# Tuning a nanobody against a PIN domain-containing protein

The target is a PIN domain-containing protein.

Target sequence: MTLLLDTNIILDIILVREPFFQDSSKIFELIDGTIIKRCITASSITDIYYIVKKNSGHSNAISFIESLIITVDPLNVNRDTITLALHSNFSDFEDAVQSASAELNNVDFIISRNTKDFTAGKIPAQTPTDFLKKHKNN

Starting nanobody, numbered sequentially: EVQLVESGGGLVQPGGSLTLSCAASGSIEHFIVMAWYRQAPGKKRELVAGISSIDTIRYADSVKGRFTISRDNAKNSVYLQMNSLRAEDTAVYYCAVLLMRREDFIHWGQGTLVTVSS

Computed backbone of the complex, before any changes:
């Protein structure tokens, strides 16, 4: 099973943002025994960089990203991704790119706090809470 | 291998203060968050305070203004200064370290009991 993590899932952990921190952390605990693969887009990584840099500087942002990619696989955003996103019915282009990247990489679910943002795409979105309820035995 | 050892728990009167300490052994160079959780009898374990590797700090609403979390990188340690203690703060307090690893994302200490009673 492969998940694409929305940027805020990562930020909720590193910024310790309640009430979301606990369920976002549990998404990472599910990787025990390599059952669930977690992915993130390359564009989400740059967003994380700028937010962490603003909080704590370049060095801390780079160090966090180095730690992040130990367990979360960056996905390409290339011509095929952009082309698929441009032909979508999404109103927000960043969401279109995330959905296109998920589709082209055979992602099973997008994990996001804002699942309505992804309803125009083929890949279903779930909140961390709803995903954990449906897959707590995995 | 990461091991966490809490200390500083005990019996204290309402309005009193305690400092909890947690020392990590082993490598935590990829830690994301160091945190204190607590569990009162018959209750779920709850986050009390967390400090991230980028020094972002968060507190549970029930402890804001009374508790202070800090860390010492040189000692691989995290601390919880607890002031103005109340009976409802009575719980077993657990240290936790969150690591970005392929296995064992969260590591727990053994817990230290804090009892707030007259």
């Amino acid at each position: 099973m492969t998940l694409l993590l929305d940027t805020n899932i990562i930020l909720d952990i590193i910024l310790v943002r309640e009430p979301f921190f606990q369920d976002s952390s549990k998404i990472f605990e599910l990787i025990d025994g390599t059952i669930i693969k977690r992915c993130i887009t390359a564009s989400s990584i740059t967003d994380i960089y700028y937010i962490v840099k603003k909080n704590s500087g370049h060095s801390n942002a780079i160090s966090f990203i180095e730690s992040l990619i130990i367990t979360v696989d960056p996905l390409n955003v290339n011509r095929d991704t952009i082309t698929l996103a441009l032909h979508s019915n999404f109103s927000d282009f960043e969401d279109a790119v995330q959905s296109a990247s998920a589709e082209l990489n055979n992602v099973d679910f997008i994990i996001s706090r804002n699942t309505k943002d992804f309803t125009a795409g083929k890949i279903p979105a779930q909140t961390p809470t709803d995903f954990l309820k449906k897959h707590k035995n995995n | 291998e990461v091991q966490l050892v809490e200390s500083g728990g005990g019996l204290v009167q309402p309005g009193g203060s305690l400092t909890l300490s947690c020392a990590a052994s082993g490598s935590i160079e990829h830690f994301i968050v160091m945190a204190w959780y607590r569990q009162a009898p018959g209750k779920k374990r709850e986050l009390v305070a967390g400090i991230s590797s980028i020094d972002t700090i968060r507190y549970a609403d029930s402890v804001k203004g009374r508790f202070t979390i800090s860390r010492d990188n040189a000692k691989n340690s995290v601390y919880l200064q607890m002031n103005s203690l109340r009976a409802e703060d009575t719980a077993v307090y657990y240290c936790a370290v969150l690591l970005m690893r392929r296995e064992d994302f969260i590591h727990w200490g053994q817990g230290t009991l804090v009892t707030v009673s007259s």

Every structure and binding effect here is computed, not measured.

## 1. S52M

The binder's S52, in CDR2, rests against target I14 and hydrogen-bonds to its backbone. Could S52M weaken the interaction?

Prediction: Yes, it likely weakens it greatly.

The mutant has no reliable modelled pose. Methionine lacks serine's hydroxyl and may also be too long for the site.

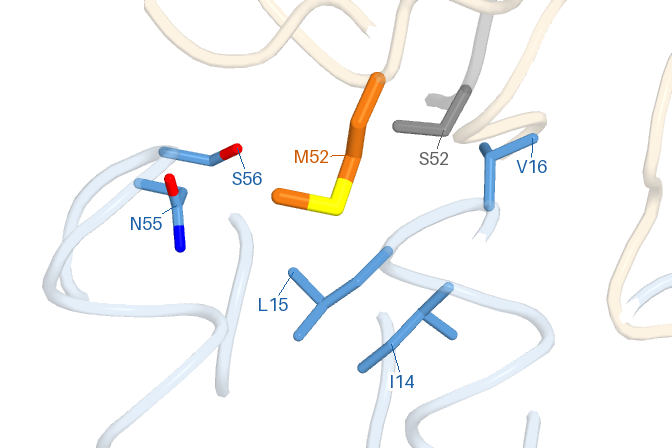
S52M near target I14, L15, V16, N55 and S56, with the old side chain gray, the new one orange and target residues blue. Each close-up shows one of several predicted models, with close polar atoms joined by dashes; the description keeps to bonds found in a majority of the models.

## 2. S52G

Glycine removes the side chain that bonds to target I14. Does S52G make the binder stick better?

Prediction: No, binding gets far worse.

Again, no dependable pose emerges. Glycine cannot crowd anything, so the missing hydroxyl is a likelier common cause than bulk.

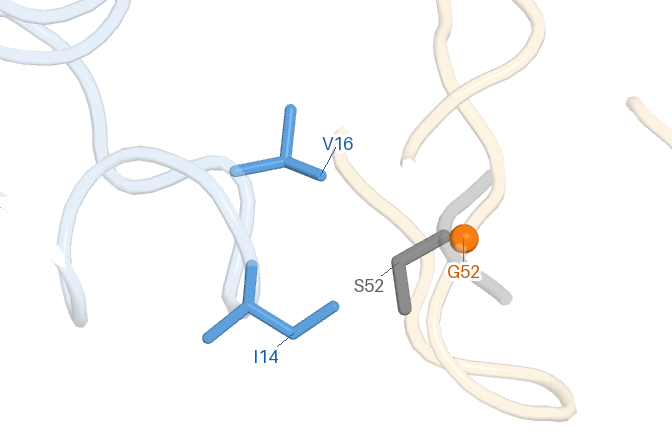
S52G, laid onto the earlier design's pose, beside target I14 and V16.

## 3. S52L and R58P

In CDR2, S52 meets target I14 and R58 touches target V16. What is the outcome of S52L with R58P?

Prediction: A large reduction in binding.

The binder cannot be placed with confidence. Leucine cannot supply serine's hydrogen bond and proline may distort the backbone, but their effects cannot be separated.

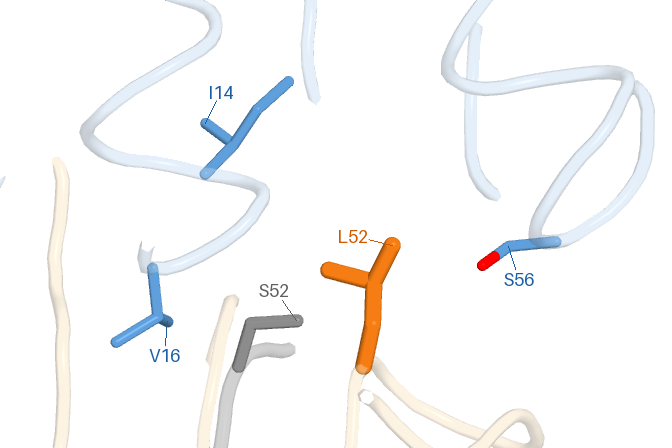
S52L with target I14, V16 and S56.

## 4. V33W

V33, in CDR1, lies against target V16 and F21. How does V33W stack up against the incumbent, still the starting design?

Prediction: Behind it.

Tryptophan keeps both partners and binder T56 reaches target V16. However, binder I32 and S52 lose their packing against target I14, and binder L47 leaves target F21. The large ring probably displaces its neighbours.

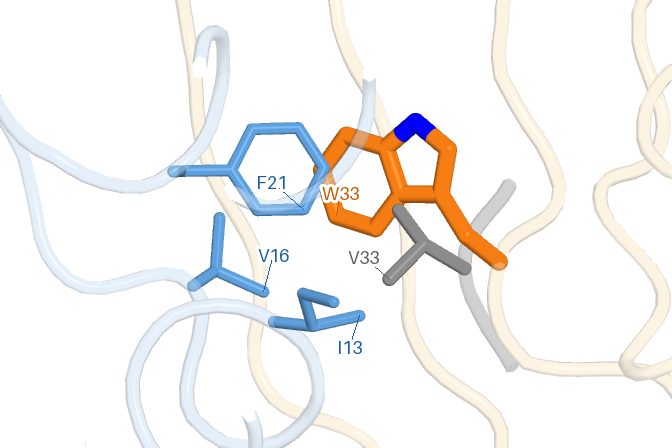
V33W beside target I13, V16 and F21.

## 5. I54L

I54, in CDR2, nestles among target I14, V52, S56 and N60, and its backbone hydrogen-bonds to that serine. Could I54L give a tighter hold?

Prediction: No, a much looser one.

No trustworthy pose is found. Leucine is the same size but branches differently, which suggests that shape matters here.

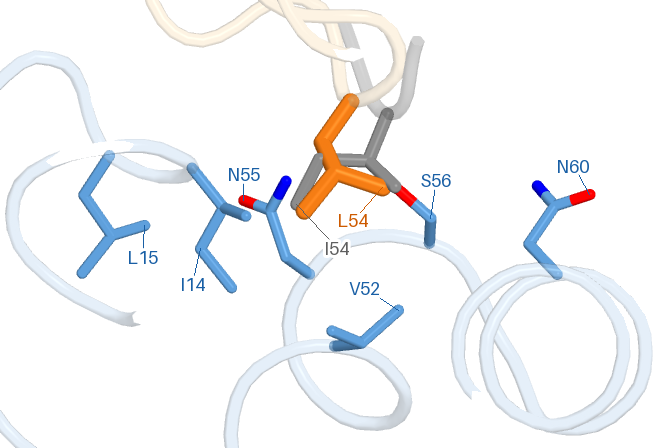
I54L among target I14, L15, V52, N55, S56 and N60.

## 6. F105L

F105, in CDR3, covers S25, F28 and E29 on a target helix. True or false: F105L strengthens binding.

Prediction: False; binding gets weaker.

Leucine reaches only target F28, and binder L98 loses target F21. Giving up contact without gaining any elsewhere may explain the drop.

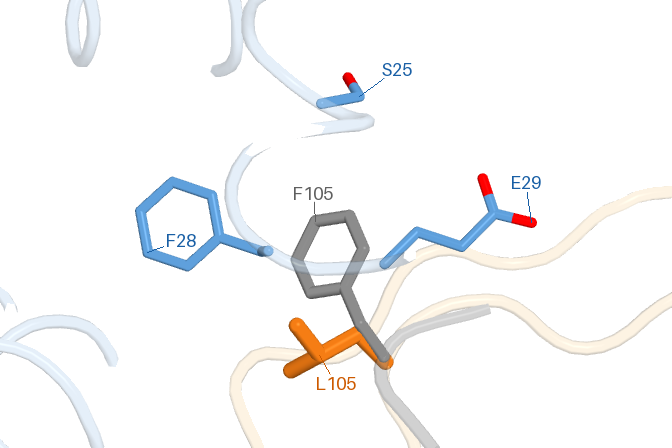
F105L facing target S25, F28 and E29.

## 7. V33L

Leucine modestly enlarges the binder's V33, which touches target V16 and F21. Could V33L weaken the interaction?

Prediction: Unlikely; it should stay similar.

Leucine keeps target F21 but not V16, and binder F105 slips off target S25. The site seems to tolerate a little extra bulk without benefiting, so the incumbent stays.

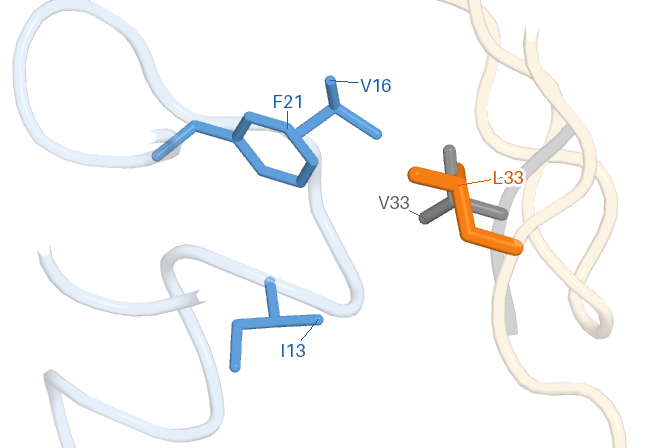
V33L beside target I13, V16 and F21.

## 8. R101S

R101, in CDR3, only grazes target I70 and T71. Does R101S make the binder stick better?

Prediction: Yes, it improves binding.

Serine brushes the same residues, so contacts do not explain the gain. Perhaps a long, charged side chain costs more than it contributes at this edge. R101S is carried forward.

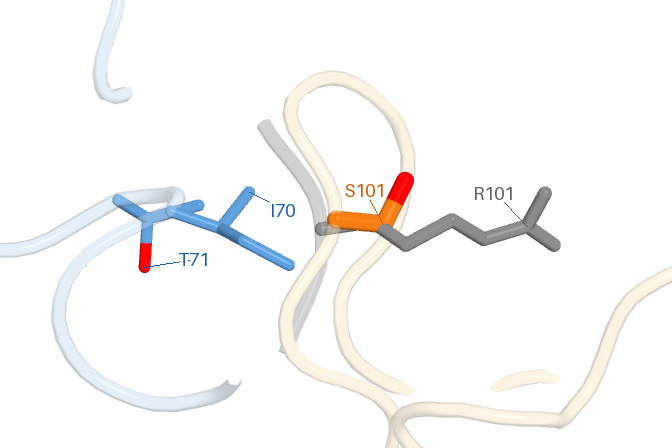
R101S near target I70 and T71.

## 9. T56A and I106V

T56, in CDR2, touches target L15, while I106, in CDR3, touches target E29. What is the outcome of T56A with I106V?

Prediction: An improvement in binding.

Both smaller residues keep their partners, though binder I54 loses a contact with target N55. Trimming may ease the fit, but neither mutation can be credited alone. Both join the incumbent.

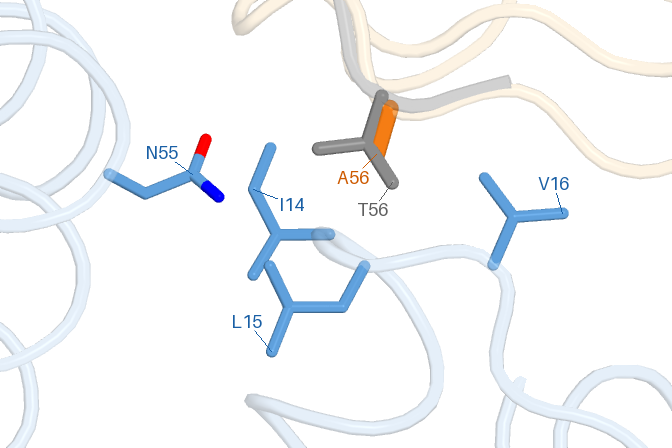
T56A with target I14, L15, V16 and N55.

## 10. S52Y

The binder's S52 still hydrogen-bonds to the backbone of target I14. How does S52Y compare with the new incumbent?

Prediction: Far behind it.

The mutant's position on the target is uncertain. Tyrosine has a hydroxyl, but its ring probably holds it too far out to replace serine's.

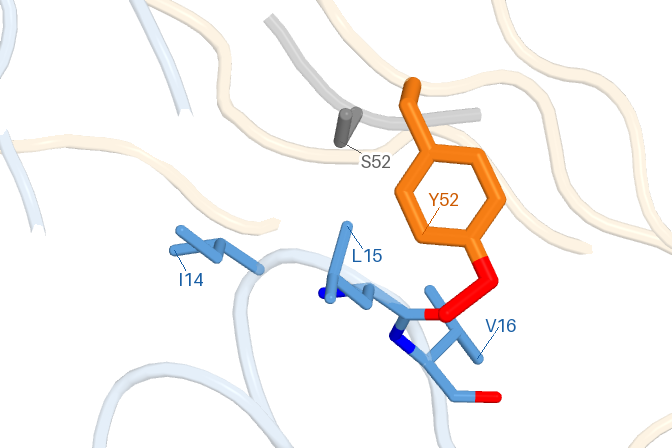
S52Y beside target I14, L15 and V16.

## 11. S52M on the updated incumbent

Methionine again replaces the serine bonded to target I14, now alongside T56A, R101S and I106V. Could S52M tighten the hold here?

Prediction: No, the hold is far looser.

Once more there is no convincing pose. Gains elsewhere apparently cannot make up for losing this serine.

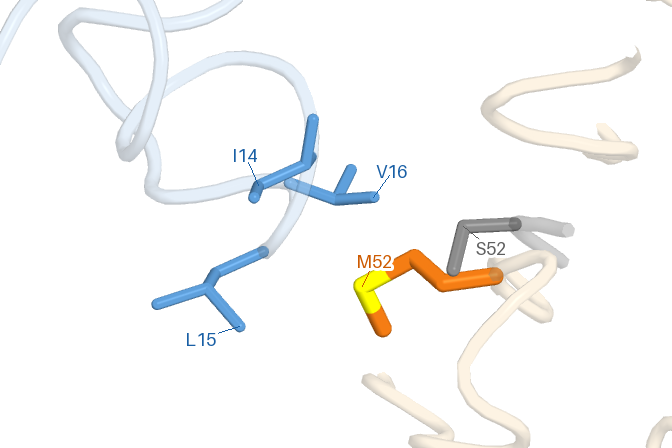
S52M near target I14, L15 and V16.

## 12. I32L and S53G

I32, in CDR1, contacts target I14 and F64, while S53, in CDR2, just skims that I14. True or false: I32L with S53G strengthens binding.

Prediction: False; binding gets much weaker.

Leucine retains only target F64, and glycine makes no lasting contact. Binder I54 trades target S56 for F64, binder L98 trades target F21 for S25, and binder M100 loses target F28. The interface seems to shift, and either mutation could be responsible.

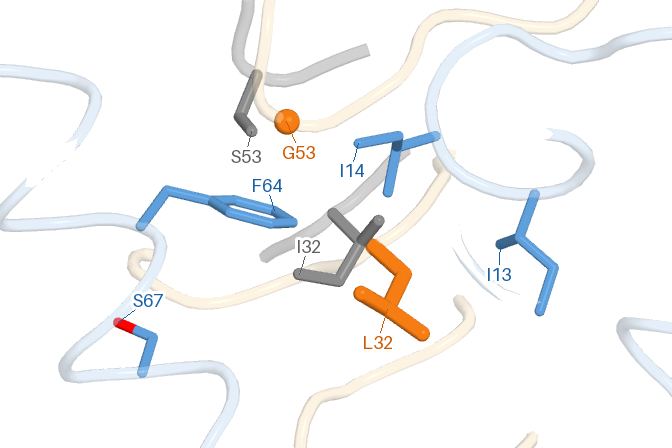
I32L and S53G with target I13, I14, F64 and S67.

## 13. L98I

L98, in CDR3, leans on target F21. Could L98I weaken the interaction?

Prediction: Yes, it likely does.

Isoleucine still meets target F21. Binder V33 gains contact with target V16, while binder H30 loses target S67. These changes offer no clear explanation, though branching nearer the backbone may nudge the loop.

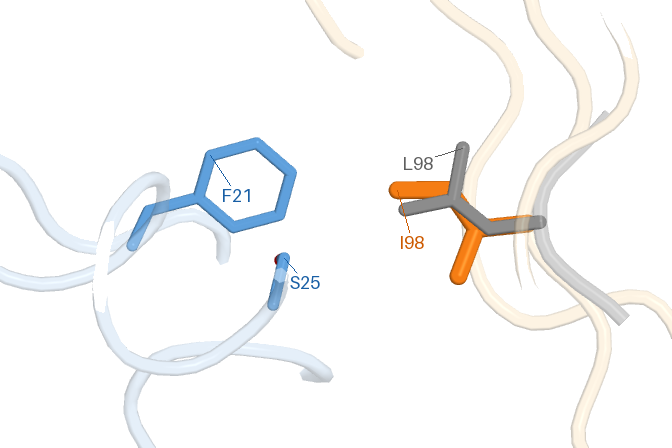
L98I beside target F21 and S25.

## 14. F105N

Polar asparagine replaces the binder's F105, whose ring spans target S25, F28 and E29. Does F105N make the binder stick better?

Prediction: No, binding stays roughly where it was.

As with leucine, only target F28 remains in reach, and binder L98 loses target F21. This time, however, binder V33 and M100 gain target I13 and T71 respectively, and binder R58 hydrogen-bonds to the backbone of target V16. These additions may offset the loss. The incumbent keeps phenylalanine.

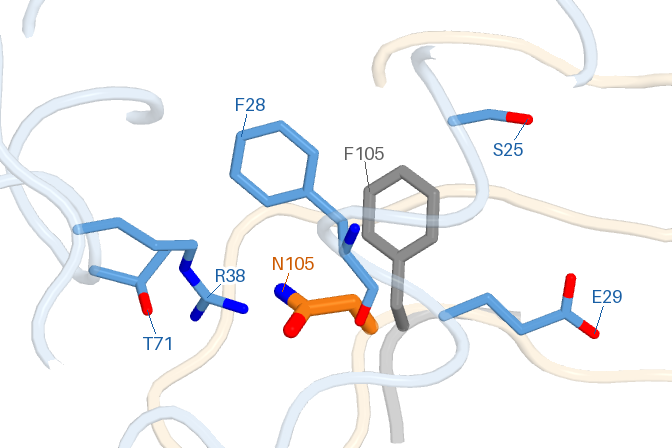
F105N with target S25, F28, E29, R38 and T71.

## 15. R58G

In the incumbent, R58 of CDR2 lies along target V16 and E18. What is the outcome of R58G?

Prediction: An improvement in binding.

Glycine hardly reaches target V16, but binder L47, in the framework, now touches target E18 and forms a hydrogen bond from its own backbone to target Q22. Binder V33 gains target I13, while binder H30 leaves target S67 and I70. Removing arginine may let the framework settle closer. R58G is kept.

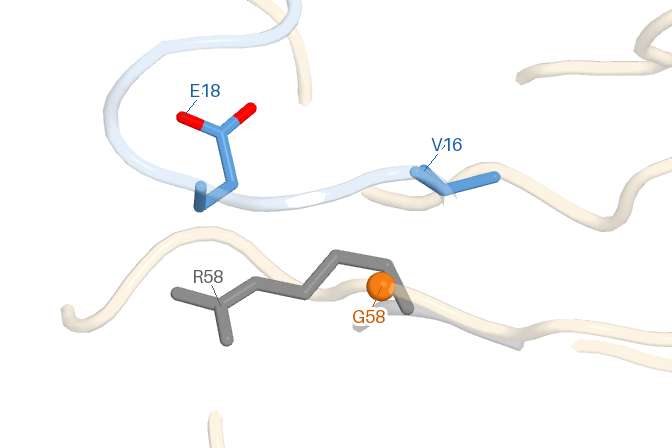
R58G beside target V16 and E18.

## What this target wants from a binder

The best design combines T56A, R58G, R101S and I106V. It is predicted to bind far better than the start, with a confidently modelled interface.

Final sequence: EVQLVESGGGLVQPGGSLTLSCAASGSIEHFIVMAWYRQAPGKKRELVAGISSIDAIGYADSVKGRFTISRDNAKNSVYLQMNSLRAEDTAVYYCAVLLMSREDFVHWGQGTLVTVSS

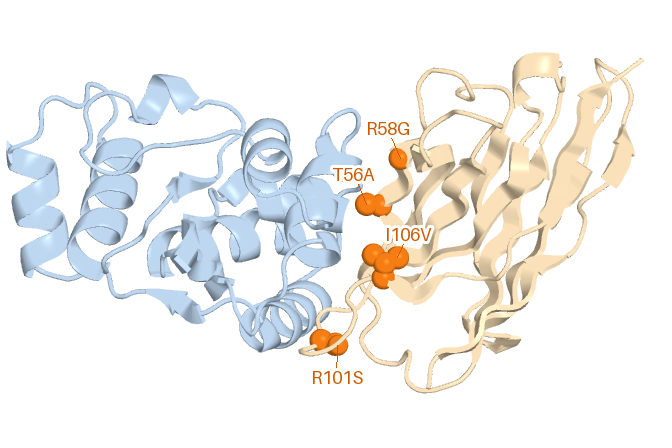
The final complex, with the target pale blue, the binder pale orange and side chains that differ from the start as orange spheres.

In CDR2, the predictions favor serine at 52, bonded to the backbone of target I14, and isoleucine at 54, fitted among target I14, V52, N55, S56 and N60.

Hydrophobic binder residues carry much of the rest: V33, L47 and L98 surround target F21, I32 meets target F64, and M100 and F105 share target F28. Leucine appears tolerable at binder position 33, as does asparagine at 105.

Around this core, the predictions favor smaller binder residues: glycine at 58, serine at 101, and alanine at 56 paired with valine at 106. They argue against replacing S52, against V33W, I54L, L98I and F105L, and against combining I32L with S53G. On this surface, even exchanging leucine and isoleucine can cost predicted binding.